Q: What surface of the target does this antibody Fv cover?

A: It covers a patch of the bacterial Holliday junction resolvase RecU where strands and glycine-rich loops are flanked by helices. All structures and outcomes here are computed predictions, not measurements.

Q: The target sequence is: MTVWKSHGLRGDALESLLLKTHDYYRSKQLARIDKIHVPVKVVELDERGMITKAYFEKKSTIDFQGVIQGVGVAFEAKETHQKNLPLYNIHEHQVEFMRDIDAQGGLTFIIVHFKFNDTYFLIPYEVVRDYYYGKTRKSIPYSAMNAQYKIELTAMGVLNYLPALNNYVREKMKEQKK

The starting design is: VH: QVQLQESGPGLVKPSETLSLTCTVSGFILKYSNLHWVRQAPGKGLEWLGVIFFNGLAFYNTPFTSRLTISVDTSKNQFSLKLSSVTAADTAVYYCARVYYIGLAHWGQGTLVTVSS VL: EIVLTQSPDFQSVTPKEKVTITCRASQSIDSYLHWYQQKPDQSPKLLIKHAEFLQSGIPSRFSGSGSGTDFTLTINSLEAEDAATYYCQQNFLIPFTFGQGTKLEIK

Predicted starting complex, target first:
Amino acid sequence: MTVWKSHGLRGDALESLLLKTHDYYRSKQLARIDKIHVPVKVVELDERGMITKAYFEKKSTIDFQGVIQGVGVAFEAKETHQKNLPLYNIHEHQVEFMRDIDAQGGLTFIIVHFKFNDTYFLIPYEVVRDYYYGKTRKSIPYSAMNAQYKIELTAMGVLNYLPALNNYVREKMKEQKK
Amino acid sequence: QVQLQESGPGLVKPSETLSLTCTVSGFILKYSNLHWVRQAPGKGLEWLGVIFFNGLAFYNTPFTSRLTISVDTSKNQFSLKLSSVTAADTAVYYCARVYYIGLAHWGQGTLVTVSS
Amino acid sequence: EIVLTQSPDFQSVTPKEKVTITCRASQSIDSYLHWYQQKPDQSPKLLIKHAEFLQSGIPSRFSGSGSGTDFTLTINSLEAEDAATYYCQQNFLIPFTFGQGTKLEIK
């Protein structure tokens, strides 16, 4: 059986979709977004020089950082099979970095892929902050997603989060009336 | 209170490097989006470049080979260097800060004259 | 590069009148357009951000509108202190650009 299923494309790793999307935005001069890689520390080698023990160094920053349409952004990409985004997948140093960026007038958020129904959303920093520190839940439920921040995946494989980001910019401007 | 103040020599000889410093207070420099803008006498505003909080800098096309924008967080200083200057580089130079969007905070500006 | 063309270049206006200044972009910039006021020998001052939002501390007689390529700054009931040069600026694409400016004088 050689039938190709379209669900495979929609189920691809969110990081791969974002990298393709950022290449597209770069080609259109809309954005320059870099992926920040976690360094690996080698602990042990065997007698042939093969790595036998290593660990990932603690990350101190957000995965994706750059500029889009002249706006400084920093965001994490998260995936979940559940009808929620578990907070144990969000580390305190990530939320603290988001807080620092927001305090300086940068835009910061999470892009989440809900695999159970193959949907994508932008989650504003304020929502992440309120759930992370609110202590009333262990996750951000799917029902907390705002439709204005829903992200559409195009037929070309572009995860077009610009409309959602534009809506977030507008909400930020409303909050700064003073 | 957010404050930005430009400083540097008011007179620079042709072919030399123009160096300016923007000293800032009231915000954390390394998490900020900072711009340089200039205005030749009697002319409009010209955008020179920006440095974003992730350390990336972008320059206006005519300046890509001559302009460097940098930051020294230990001194709360944001710097501009423009090499190989000519009389056409005579202008008032401003530093400015983006807060979410738009250049919300501006320095007072400093006049730089390029003359022999 | 995105060119912003303002209209008019110059306008002599009477206090209390409504003033309209336009900015046209050479391509769509969504709402990524801002307005600045500059008085003689002063730094520019942000008036309107993201096409329509009034900056903190700016009088409510100033307003902005538009999206895409056509944008408008409106001063409802002009005050004498509004005599200045006005600039639009886009941050949709790098390099960011300014319009050529519109000078307002009081009759």

Numbering runs sequentially along each chain, and residues without a chain label are the target's. Briefly, what do heavy-chain F27H and Y100S do to binding?

A: They are predicted to impair it. Heavy-chain Tyr100 hydrogen-bonds to Asp102 and lies against Gly105, Leu107, Lys172, Met173 and Gln176. Serine keeps only the backbone bond to Gly105. Heavy-chain position 27 grazes Gln104 either way, so the missing ring is the likelier cause. The start remains the working design.

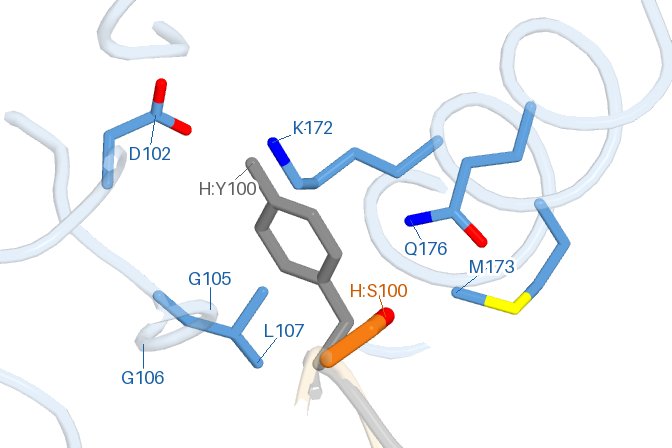
Heavy-chain Y100S near Asp102, Gly105 and Met173, with the old side chain gray, the new one orange and target residues blue. Each close-up shows one of several predicted models, with close polar atoms joined by dashes; some don't hold up in repeat predictions, and the text doesn't count them.

Q: Would light-chain N91T be a gain or a loss?

A: A large predicted gain, and it enters the working design. Asparagine only brushes Gln69 and Gly70, whereas threonine hydrogen-bonds to the Gln69 backbone. Contacts also appear elsewhere with Gln29, Asn166 and Val169, suggesting that this short polar side chain helps seat the whole Fv.

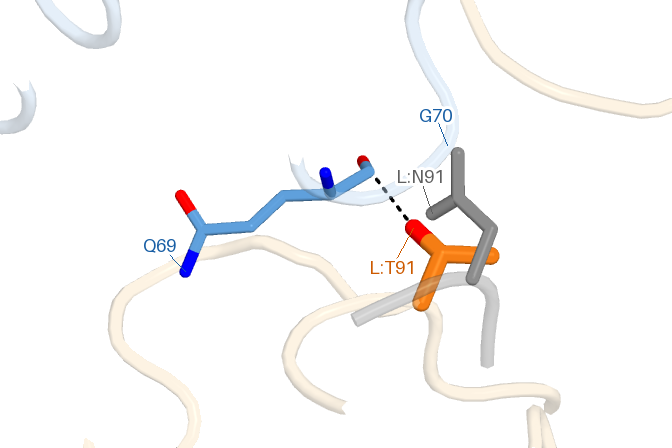
Light-chain N91T beside Gln69 and Gly70.

Q: Would you keep or drop heavy-chain Y31R with light-chain F53H?

A: Drop them; modelled binding suffers. The arginine retains tyrosine's helix contacts and adds a salt bridge to Asp100. The histidine, however, keeps Met173 while losing Arg170 and Lys174, which may outweigh that bridge.

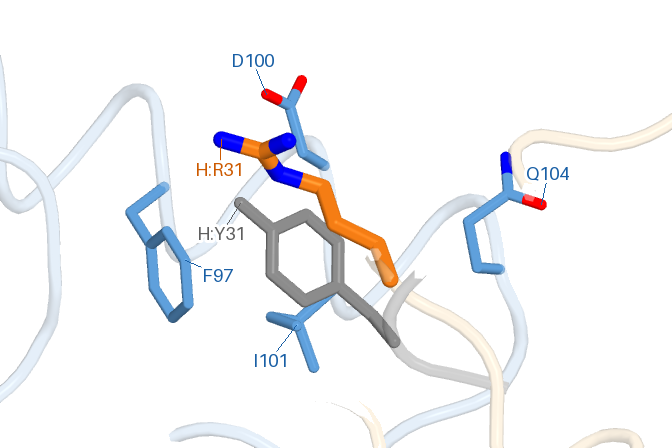
Heavy-chain Y31R beside Phe97, Asp100, Ile101 and Gln104.

Q: How do heavy-chain A57T and light-chain I94L affect binding?

A: They improve it in the prediction, and both carry forward. The contacts don't explain why: heavy-chain position 57 has no lasting contact with the target, and light-chain position 94 keeps its backbone bond to Gln29.

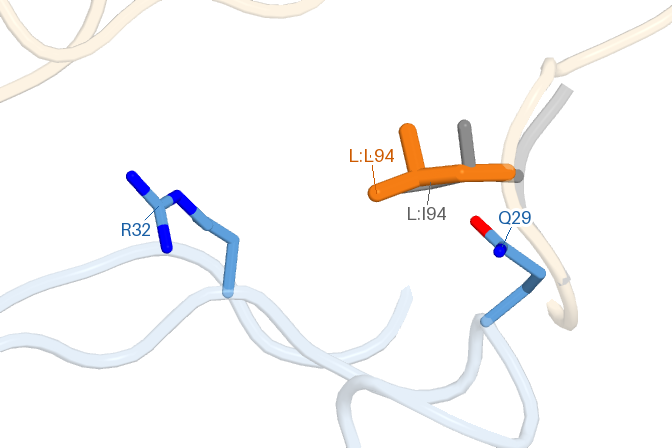
Light-chain I94L near Gln29 and Arg32.

Q: Are heavy-chain F53E and I101V a gain or a loss?

A: A large predicted loss, so neither stays. Heavy-chain Phe53 rests on Gln65, Gly72, Val73 and Ile101, a mostly nonpolar patch where glutamate finds no hold. The shorter valine still reaches Met173 but loses Val71 and Val169. Both mutations remove hydrophobic contact, so both may contribute.

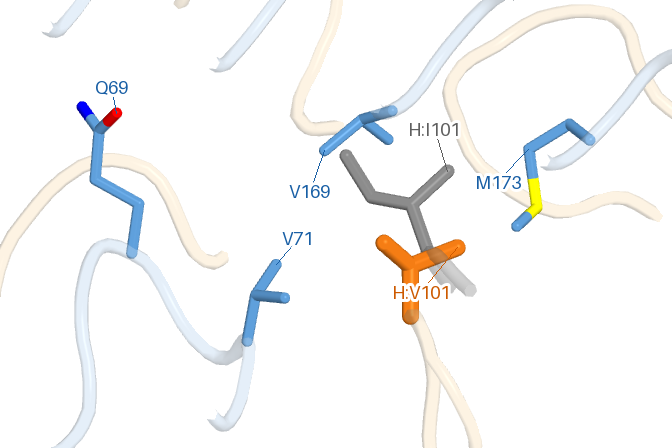
Heavy-chain I101V among Val71, Val169 and Met173.

Q: Keep or drop the variant with heavy-chain L56R and Y99F?

A: Drop it; binding is expected to weaken. Arginine gains a salt bridge to Asp34, and phenylalanine sits against Gln104 and Gly105 as tyrosine does. Heavy-chain Asn33 loses its bond to the Gly70 backbone, but the mutated positions offer no clear explanation.

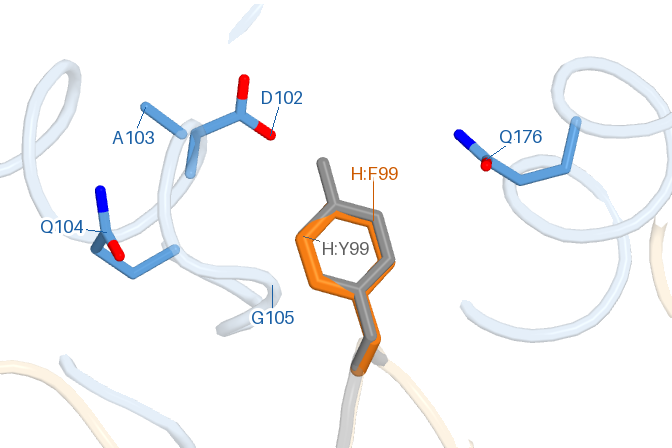
Heavy-chain Y99F beside Gln104 and Gly105.

Q: What do heavy-chain F27L and light-chain L93W do to binding?

A: They are predicted to impair it greatly, and the working design stands. The new leucine meets Gln104, but heavy-chain Ile28 stops nestling there. Tryptophan keeps Leu30 and trades Gln29 for Lys28. Contacts with Gly70 and Val169 also go, so the pair may unsettle the overall fit.

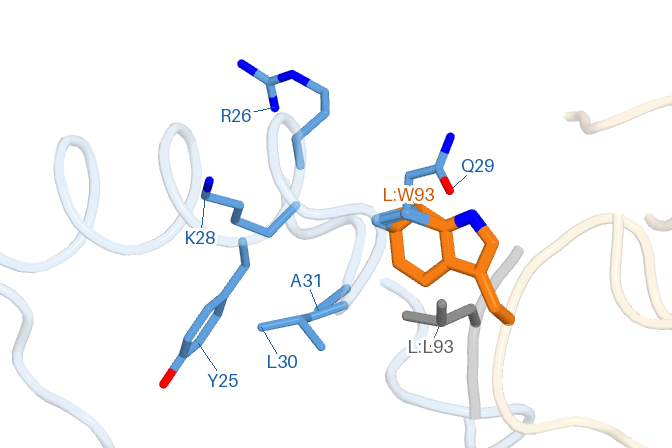
Light-chain L93W near Lys28, Gln29 and Leu30.

Q: Would heavy-chain N33W with light-chain L93E be a gain or a loss?

A: Neither, by the prediction, so they are set aside. Tryptophan exchanges the hydrogen bond to Gly70 for contact with Gly72 and Gly106, while glutamate keeps Gln29 but gives up nonpolar Leu30. Gains and losses may cancel.

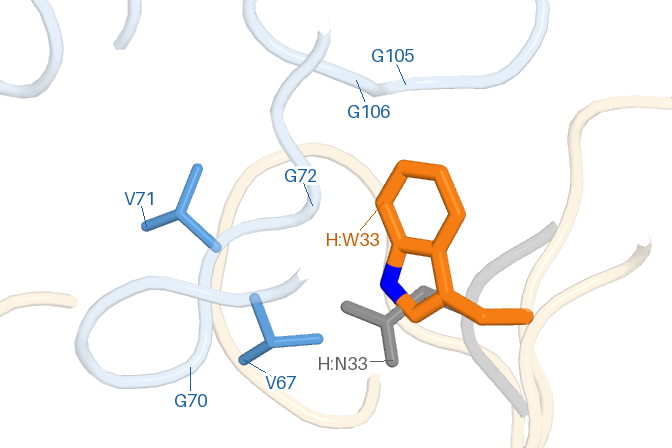
Heavy-chain N33W near Gly70, Gly72 and Gly106.

Q: Would you keep heavy-chain N33M and F58I, or drop them?

A: Keep them; computed binding improves, and both join the working design. Methionine gives up the Gly70 bond to lie across Val67, Val71 and Gly72. Isoleucine meets Arg32 and Val67, whereas phenylalanine only skims Gln29. Better hydrophobic cover of the strands is a plausible reason, though neither mutation can be credited alone.

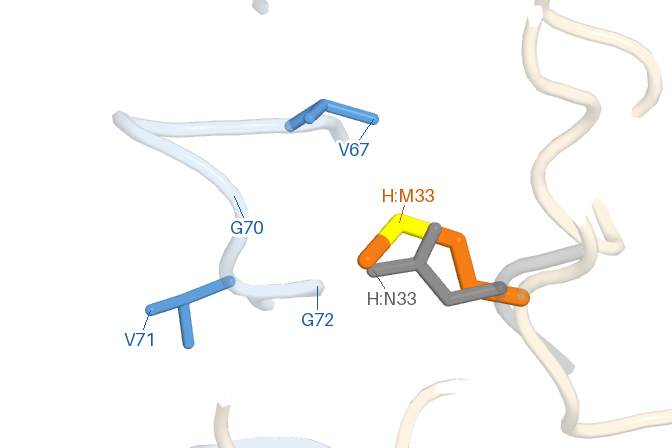
Heavy-chain N33M beside Val67, Gly70, Val71 and Gly72.

Q: Briefly, heavy-chain L56Q with light-chain D30S, and binding?

A: No appreciable predicted effect, so neither is adopted. Glutamine swaps leucine's contacts with Arg32 and Gly66 for a hydrogen bond to Asp34, perhaps an even trade. Light-chain position 30 hardly reaches Asn166 with either side chain.

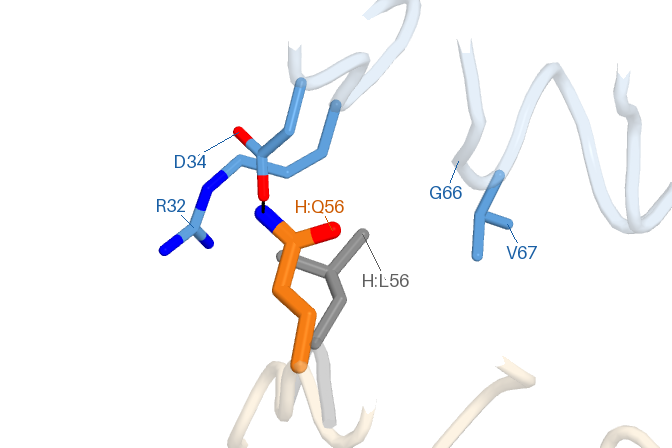
Heavy-chain L56Q near Arg32, Asp34 and Gly66.

Q: Is heavy-chain F52N with light-chain L94D a gain or a loss?

A: Neither one in the model, and the working design holds. Asparagine keeps Val67 and hydrogen-bonds to the Gly66 backbone, but loses the ring's contact with Gln65 and Gly72. Aspartate engages Gln29 more closely and forms a salt bridge with Arg32. The polar bonds may offset the lost packing.

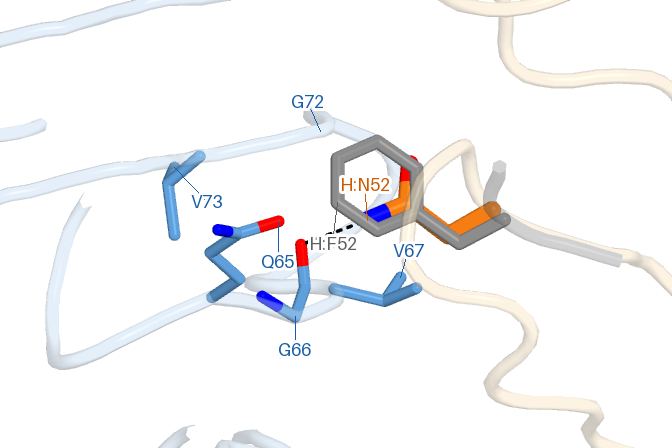
Heavy-chain F52N beside Gln65, Gly66, Val67 and Gly72.

Q: And heavy-chain F52N with heavy-chain I28Y: keep or drop?

A: Either way; predicted binding hardly shifts, so the working design is unchanged. Asparagine again bonds to Gly66. Tyrosine reproduces isoleucine's contacts with Gln104, including a hydrogen bond made through the antibody backbone, which needs no particular side chain.

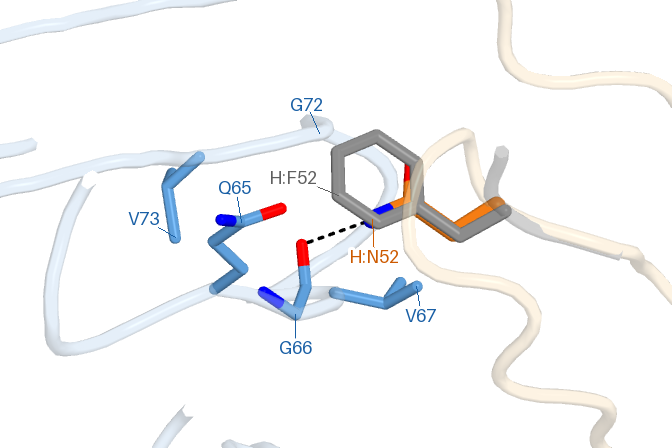
Heavy-chain F52N with Gly66, Val67 and Val73 nearby.

Q: How do heavy-chain F52Y and Y100R affect binding?

A: Little, as computed, and they are not carried forward. The new tyrosine keeps phenylalanine's contacts and adds a hydrogen bond to the Val73 backbone. Arginine forms a salt bridge with Asp102 and still reaches Gly105 and Met173, but it loses Leu107 and Gln176 and brings positive charge close to Lys172. These effects may balance.

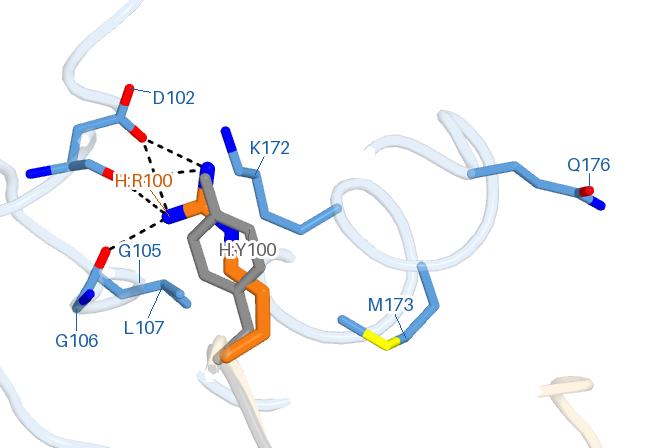
Heavy-chain Y100R among Asp102, Gly105, Lys172 and Met173.

Q: Would heavy-chain Y100R be a gain or a loss alongside heavy-chain I58L?

A: Neither is predicted, so the working design stays. Leucine touches Arg32 and Val67 just as isoleucine does, and arginine makes the same trade as before. Its length and bonding to Asp102 probably let it stand in for tyrosine in a way serine cannot.

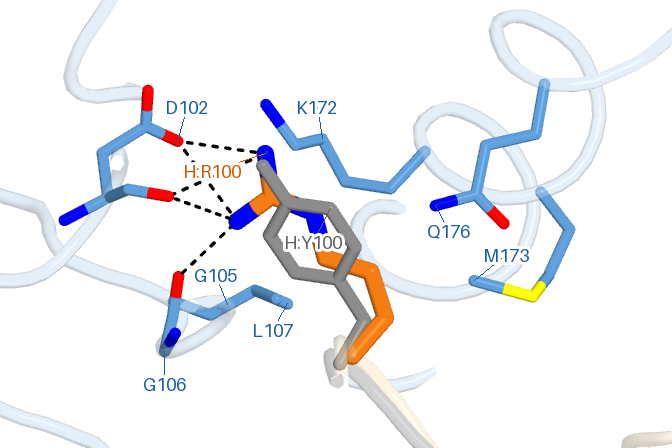
Heavy-chain Y100R near Asp102, Gly106, Leu107 and Gln176.

Q: Keep or drop heavy-chain F52Y with light-chain F53L?

A: Drop them; expected binding suffers. Tyrosine again bonds to Val73, but leucine holds only Met173, losing Arg170 and Lys174, and light-chain Lys49 loses its bond to Gln176. Both variants that replace light-chain Phe53 fare worse, which points to that ring, although neither changes it alone.

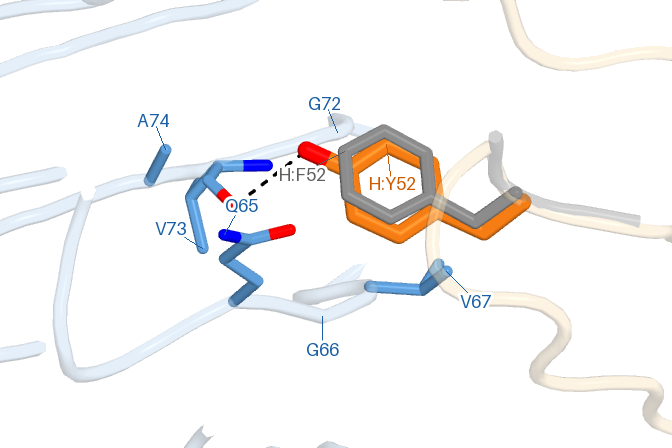
Heavy-chain F52Y beside Gln65, Val67, Gly72 and Val73.

Q: Which design ranks best overall?

A: The one carrying heavy-chain N33M, A57T and F58I with light-chain N91T and I94L, which is predicted to bind far better than the start. Its sequence is: VH: QVQLQESGPGLVKPSETLSLTCTVSGFILKYSMLHWVRQAPGKGLEWLGVIFFNGLTIYNTPFTSRLTISVDTSKNQFSLKLSSVTAADTAVYYCARVYYIGLAHWGQGTLVTVSS VL: EIVLTQSPDFQSVTPKEKVTITCRASQSIDSYLHWYQQKPDQSPKLLIKHAEFLQSGIPSRFSGSGSGTDFTLTINSLEAEDAATYYCQQTFLLPFTFGQGTKLEIK

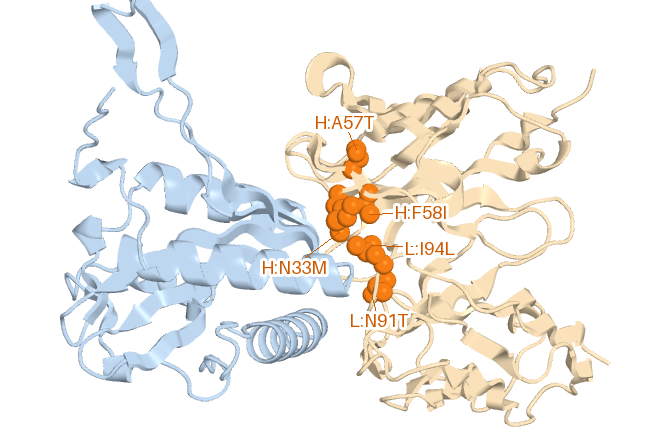
The whole final complex, with the target pale blue, the binder pale orange and side chains that differ from the start as orange spheres.

Q: What does this target want from a binder?

A: The clearest preference in the predictions is threonine at light-chain position 91, hydrogen-bonded to the Gln69 backbone. They also favor hydrophobic cover over the strands around Val67 and the neighboring helix, supplied by heavy-chain Met33, Phe53 and Ile58. Along the helix bearing Met173, they favor light-chain Phe53, heavy-chain Ile101, and a large side chain at heavy-chain position 100 that can also bond to Asp102, such as tyrosine or arginine. Heavy-chain position 52 appears more tolerant, accepting a ring or an asparagine.

The paired mutations suggest avoiding smaller side chains against the Met173 helix, negative charge at heavy-chain position 53 and possibly a bulky ring at light-chain position 93. An added salt bridge is no assurance of better predicted binding, especially when close packing is lost in the same variant.